User: The target is a RidA family protein, with this sequence: MMERYDVGPRMSEMTVHNKVAYLSGQIPEDTSQDITGQTRQVLAEIDKLLALVASDRQHVLRAEVFLADIADFDGMNKAWDEWVVEGATPARATFEAKLAHAEWKVEIVITAAVP

The starting minibinder is: GKRTVQFNARNLEQLVDSVRRQARRLKNYDPAYAESGLTEEDIFDRLLEAALAEYEAQGGTARRVRIEIQ

Co-folded model of the target and the binder:
């Protein structure tokens, strides 16, 4: 059985199938913040979405991090390292990509297990 | 047909969060809203009004709230 969360006309915020949650790409709400601040916002939203399905940051399987500028790698990691749980870090890849809006410094795509 | 959005919430706090996420997605990705003069907050306010009315109509315990959008 498949579940959809926050279903809009073009996309759903999260889908769940076979105990795996697939999150839509998460973007910062307040783009006036620097890369570390934008990343913290994105990670906080991920926490909220995972909680809807009784998951959490320890159950993240895959994380794909897209940076508008790869020079922001260290600033992104500052927020990331605060957020992850030692011994339960996800499989992660980081890419540079032109994001859909110029003010976004980061977008993160999450796949997580649903316990 | 009519276009709709669905919010998933177990309580009022989750409903407000869900509405805010949808407002952001509409502003960022839906041409009817992205190319409008409406700000994300304008969209949020409109969606929230309709969502609260539907949530209350369902007894304030509904896990899924569906409303019509432009």
């Amino acid at each position: 059985m498949m579940e959809r969360y926050d279903v809009g006309p073009r996309m759903s915020e999260m889908t769940v199938h076979n105990k795996v949650a697939y999150l839509s790409g998460q973007i910062p709400e307040d783009t006036s913040q620097d890369i570390t601040g934008q990343t913290r916002q994105v990670l906080a939203e991920i926490d909220k979405l995972l909680a809807l399905v009784a998951s959490d940051r320890q159950h993240v399987l895959r994380a794909e991090v897209f940076l508008a500028d790869i020079a922001d790698f260290d600033g992104m990691n500052k927020a990331w390292d605060e957020w992850v749980v030692e011994g339960a870090t996800p499989a992660r890849a980081t890419f540079e990509a032109k994001l859909a809006h110029a003010e976004w410094k980061v977008e993160i795509v999450i796949t997580a297990a649903v316990p | 047909g009519k276009r709709t959005v669905q919010f998933n919430a177990r309580n009022l706090e989750q409903l407000v969060d869900s509405v805010r996420r949808q407002a952001r997605r509409l502003k960022n990705y839906d041409p009817a809203y992205a190319e409008s003069g409406l700000t994300e907050e304008d969209i949020f306010d409109r969606l929230l009004e309709a969502a609260l009315a539907e949530y209350e109509a369902q007894g304030g315990t509904a896990r899924r709230v569906r409303i019509e959008i432009q």

Reply: Every structure and outcome here is a prediction, and none comes from measurement.

User: What does E40V do to the binder?

Reply: The predicted effect is neutral, so the starting design remains the reference. Binder Glu40, on helix 3, sits near the similarly charged target Glu29. Valine removes that pairing but makes no lasting contact of its own, and binder Arg24 stops resting against target Ile27.

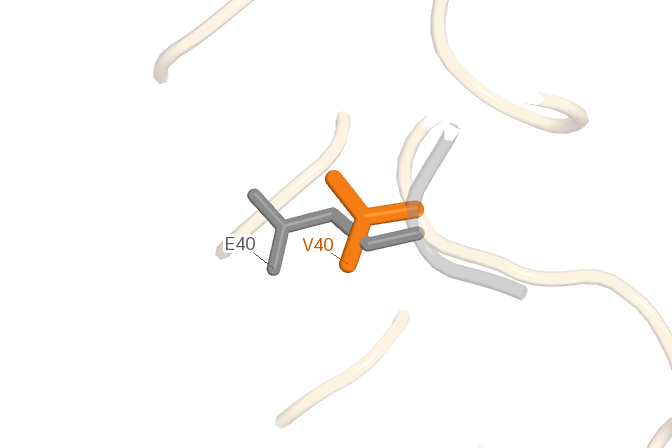
E40V is shown with no target residue near enough to draw; close-ups have the old side chain in gray, the new one in orange and target residues in blue. Dashes in these pictures mark polar contacts in a single prediction; the text follows the consensus of the predictions, so the two can differ.

User: What about Q6L, on strand 1?

Reply: This variant matches the reference in silico and is not kept. Like glutamine, leucine lies against target Val7 and forms a backbone-to-backbone hydrogen bond with it. That bond needs no particular side chain, which probably explains the tolerance.

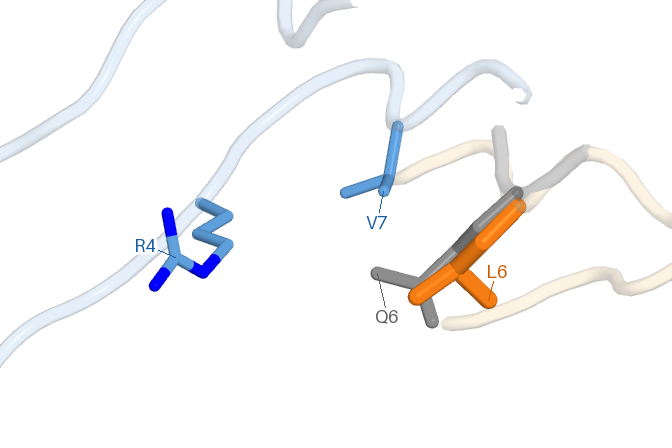
Q6L is shown with target Arg4 and Val7.

User: How does Q22R fare, on helix 1?

Reply: It is expected to bind about equally well, and the reference stands. Binder Gln22 hydrogen-bonds to the target backbone at Asp6 and Val7, whereas arginine does so at Asp6 and Met11. Elsewhere, binder Arg25 gains a bond to target Ser24 while binder Asn8 loses its bonds to target Asp6, so the shifts may cancel.

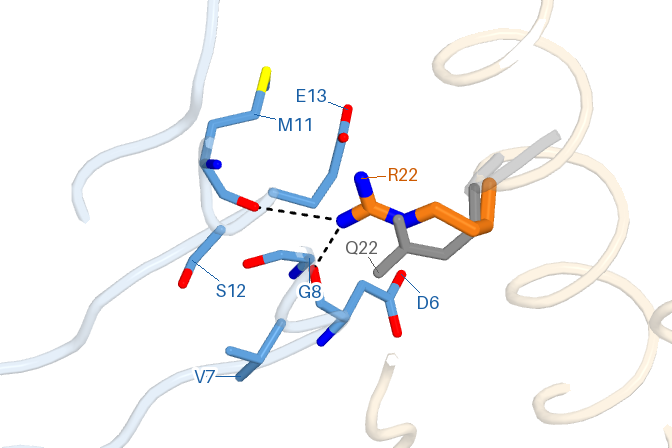
Q22R is shown with target Asp6, Val7, Gly8, Met11, Ser12 and Glu13.

User: And S18Y, on the same helix?

Reply: It underperforms in silico and is dropped. Binder Ser18 hydrogen-bonds to target Asp6. Tyrosine gives up that bond to lie against target Asp6 and Leu52, and binder Asn8 also loses its bonds to that aspartate. The ring may be too bulky for this polar spot.

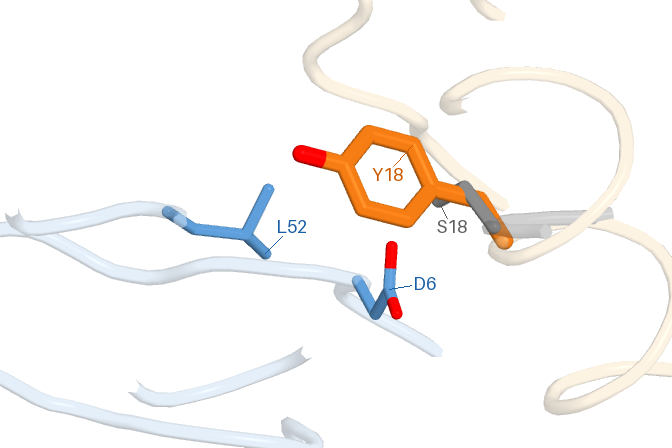
S18Y is shown with target Asp6 and Leu52.

User: What happens with R21G?

Reply: The predicted effect is negative, so arginine stays. From helix 1, binder Arg21 forms salt bridges with target Asp6 and Glu45 and also lies against target Glu13 and Leu49. The glycine variant cannot be placed reliably on the target. Losing the charged side chain is a likely cause, and glycine may also loosen the helix.

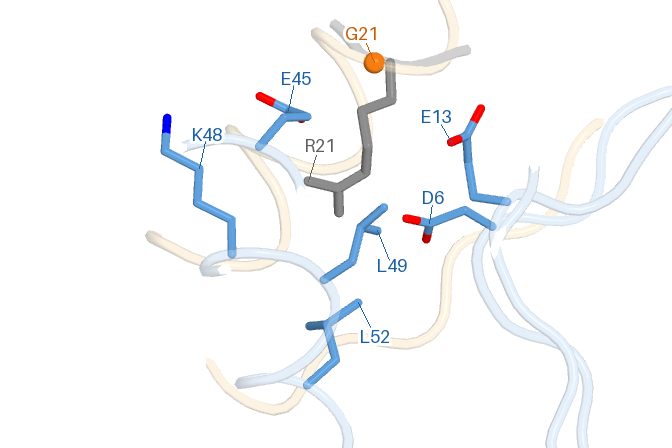
R21G is shown with target Asp6, Glu13, Glu45, Lys48, Leu49 and Leu52.

User: What does Q22M do?

Reply: It outperforms in silico and becomes the reference. Methionine gives up glutamine's hydrogen bonds to the target backbone and instead lies along target Asp6, Val7 and Gly8. A flexible, nonpolar side chain may fit this loop better and cost less to bury. Among other shifts, binder Arg25 gains a hydrogen bond to target Ser24.

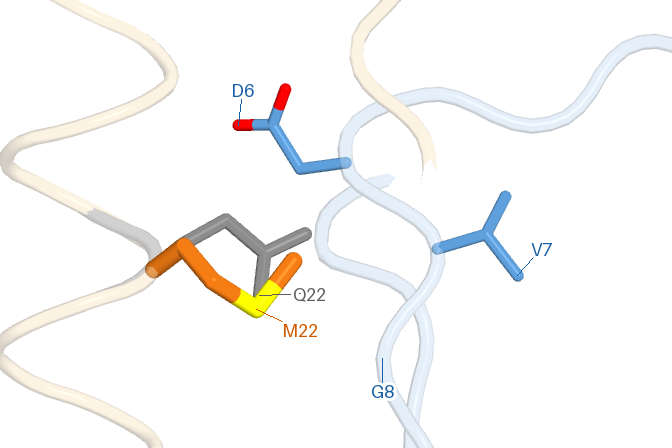
Q22M is shown with target Asp6, Val7 and Gly8.

User: How about I69V, near the binder's C-terminus?

Reply: Predicted binding is essentially unchanged, and the reference keeps isoleucine. Binder Ile69 rests on target Pro9, which the shorter valine only grazes. This contact seems to contribute little.

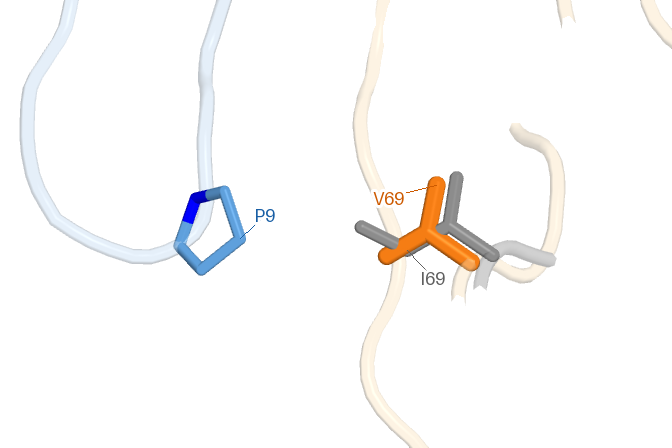
I69V is shown with target Pro9.

User: What comes of R21L+R24Y+P31Y?

Reply: This variant is expected to be a far weaker binder and is discarded. On helix 1, it removes binder Arg21, which pairs with target Asp6 and Glu45, and binder Arg24, which lies against target Ile27 and Glu29. Binder Pro31, on helix 2, only brushes target Arg10 in the reference. No dependable bound arrangement emerges for the variant. Losing positive charge opposite an acidic surface is a plausible cause, but no single mutation can be blamed.

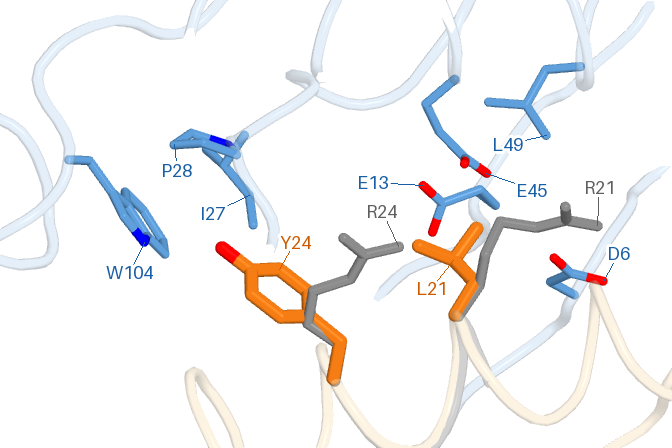
R21L and R24Y are laid onto the earlier design's pose, with target Asp6, Glu13, Ile27, Pro28, Glu45, Leu49 and Trp104.

User: And N28L, at the end of helix 1?

Reply: The predicted effect is positive, and the reference now carries Q22M+N28L. Leucine sits against target His101 and Trp104, as asparagine does, though the backbone hydrogen bond to His101 is gone. A nonpolar side chain probably suits those rings better. Other contacts shift too: binder Phe7 meets target Asp6, and binder Gln14 bonds to the backbone of target Ala51.

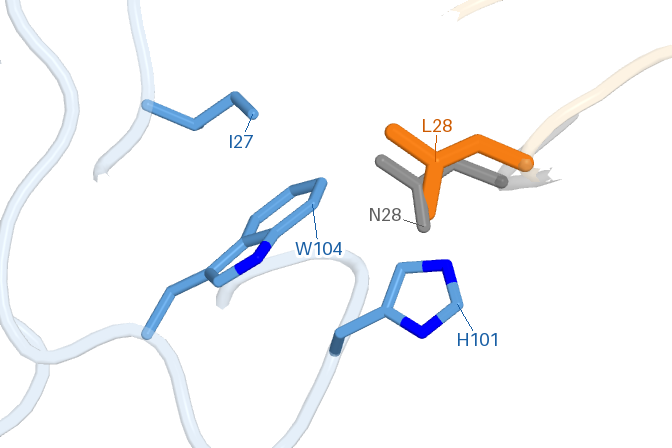
N28L is shown with target Ile27, His101 and Trp104.

User: What is the effect of R21S?

Reply: It underperforms by a wide margin in silico, so the reference holds. Serine scarcely reaches target Glu13 and Glu45, and the salt bridges to target Asp6 and Glu45 vanish. Binder Arg25 also loses its contacts with target Met11 and Ser24. Polarity alone seems insufficient at position 21, where length and positive charge probably both matter.

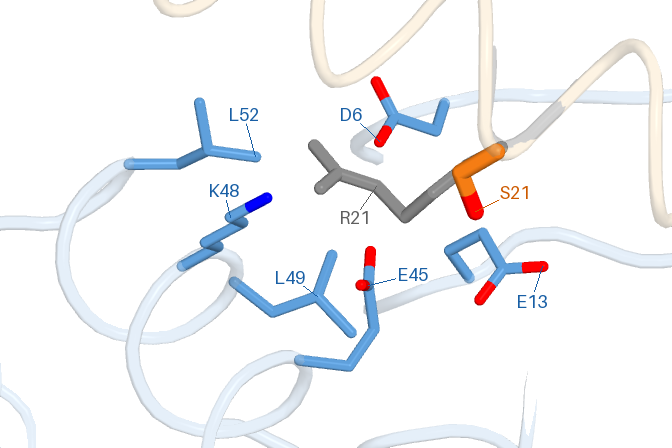
R21S is shown with target Asp6, Glu13, Glu45, Lys48, Leu49 and Leu52.

User: How does R10I+R24K+Y29K compare?

Reply: The predicted effect is strongly negative, and none of these mutations is kept. In a binder loop, Ile10 loses arginine's hydrogen bond to the backbone of target Leu52. On binder helix 1, Lys24 keeps the charge but not the salt bridge to target Glu29. Binder Lys29 retains the backbone bond to target Arg10 but lacks tyrosine's contact with target Met11. Any of these losses could contribute.

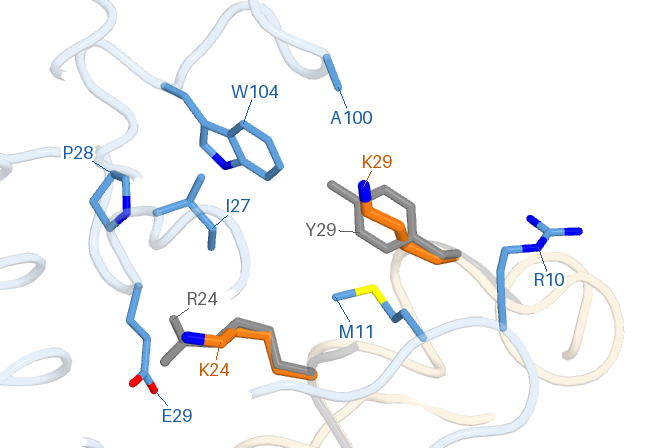
Y29K and R24K are shown with target Arg10, Met11, Ile27, Pro28, Glu29, Ala100 and Trp104.

User: What about S18T?

Reply: A weaker binder is expected, so serine stays. Threonine preserves the hydrogen bond to target Asp6 and also presses against that residue. Meanwhile binder Phe7 loses contact with target Asp6, and binder Asn8 with target Tyr5. Taken with S18Y, this suggests that even an extra methyl group crowds the site.

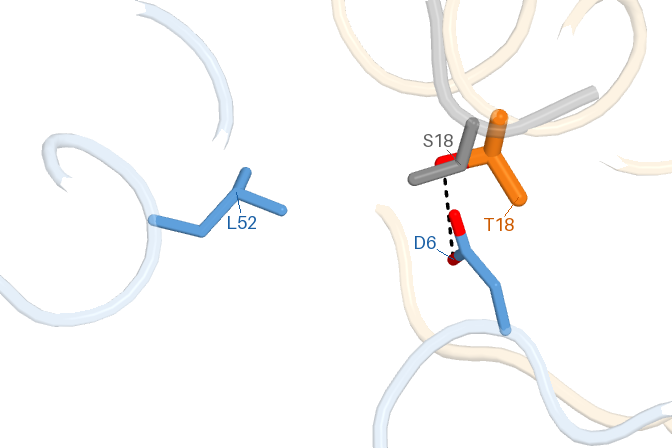
S18T is shown with target Asp6 and Leu52.

User: What does A9F+A32P+E40V give?

Reply: It outperforms in silico, and all three mutations join Q22M+N28L in the reference. The contacts do not readily explain why. Binder loop position 9 only skims target Leu52 as either alanine or phenylalanine, and position 32, on helix 2, has no persistent target contact before or after. Binder Val40 removes the like charge near target Glu29, but E40V alone is neutral in the starting design. The gain can only be credited to the set.

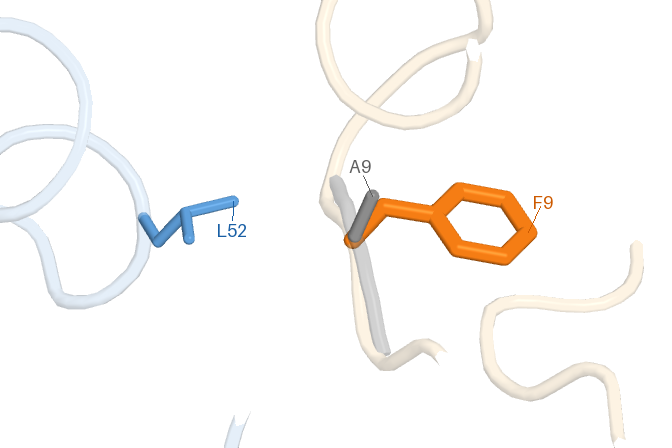
A9F is shown with target Leu52.

User: How does L28Y do?

Reply: The predicted effect is negative, and leucine is retained. Tyrosine keeps the contacts with target His101 and Trp104 and adds target Ile27, while binder Arg24 gains a bond to the backbone of target Pro28. Added contacts do not account for a decline; perhaps the rigid ring and its hydroxyl fit less comfortably.

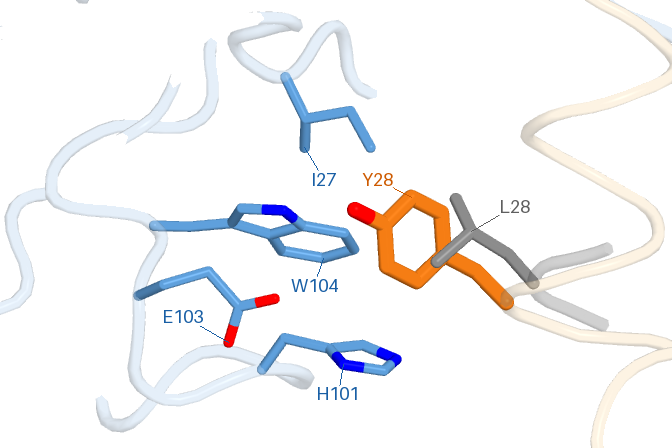
L28Y is shown with target Ile27, His101, Glu103 and Trp104.

User: And L28M?

Reply: It performs on a par with the reference in silico and is not adopted. Methionine stays against target Trp104 and trades target His101 for Ile27. Across the variants at this position, a medium-sized nonpolar side chain appears to suit best.

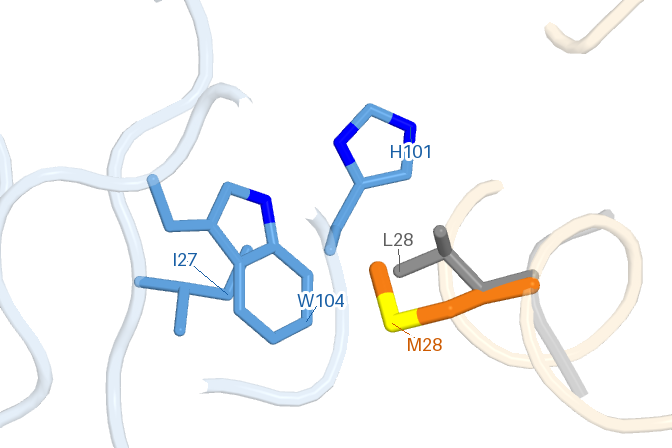
L28M is shown with target Ile27, His101 and Trp104.

User: What happens with L47I, on helix 3?

Reply: The predicted effect is neutral, leaving the reference as it is. Neither leucine nor isoleucine makes a sustained contact with the target, and the binder seems to accommodate either.

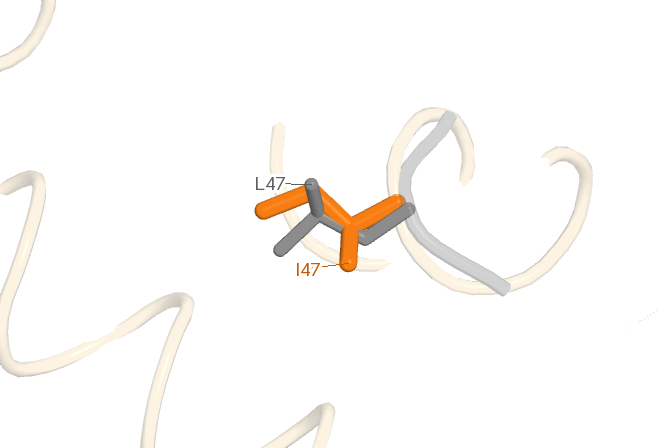
L47I is shown with no target residue near enough to draw.

User: What about V5A+S18H+R24M?

Reply: It is expected to be a much weaker binder and is set aside. Binder position 5, on strand 1, touches the target only lightly either way. Binder His18 still hydrogen-bonds to target Asp6 but adds bulk against it and target Leu52. Binder Met24 rests on target Ile27 and cannot form arginine's salt bridge with target Glu29. In addition, binder Asp17 comes near the likewise negative target Glu45. Crowding and poorer charge pairing may both matter, though the mutations cannot be separated.

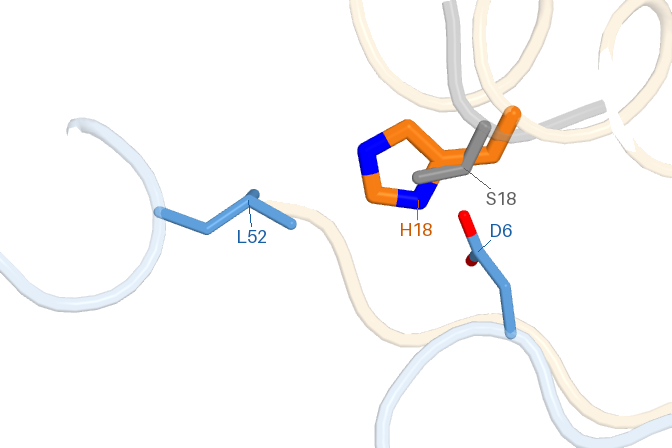
S18H is shown with target Asp6 and Leu52.

User: How does Q6N fare?

Reply: No real change in binding is predicted, so glutamine stays. Asparagine keeps both the backbone hydrogen bond and the packing with target Val7. As with Q6L, the backbone seems to do the work.

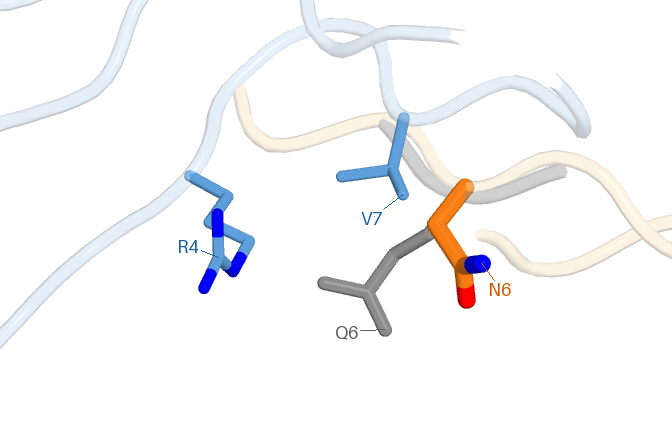
Q6N is shown with target Arg4 and Val7.

User: Which design is best overall?

Reply: The one carrying A9F+Q22M+N28L+A32P+E40V. It is expected to be a far stronger binder than the starting design, and its interface is predicted with confidence. Its sequence is: GKRTVQFNFRNLEQLVDSVRRMARRLKLYDPPYAESGLTVEDIFDRLLEAALAEYEAQGGTARRVRIEIQ

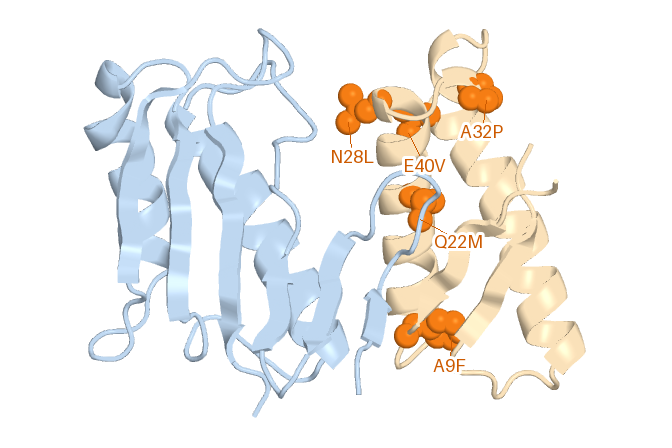
The whole final complex is shown with the target in pale blue, the binder in pale orange and the side chains that differ from the start as orange spheres.

User: What does this target want from a binder?

Reply: The predictions favor a helix that presents arginines to the target's acidic residues. Binder Arg21 pairs with target Asp6 and Glu45, binder Arg24 with target Glu29, and binder Arg25 with target Glu13. The evidence is clearest for Arg21, since Arg24 changes only alongside other mutations and Arg25 is never varied.

Around those charges, they favor moderately sized nonpolar side chains: methionine at binder position 22, along target Asp6 to Gly8, and leucine or methionine at position 28, against target Trp104. Position 18 does best as a small serine bonded to target Asp6. Binder Tyr29 against target Met11 may also help, though no variant isolates it. Strand 1 adds a backbone bond to target Val7 from position 6, where glutamine, leucine and asparagine all serve.

The predictions argue against shortening binder Arg21, enlarging Ser18, placing tyrosine at position 28, or replacing several interface residues in ways that remove salt bridges.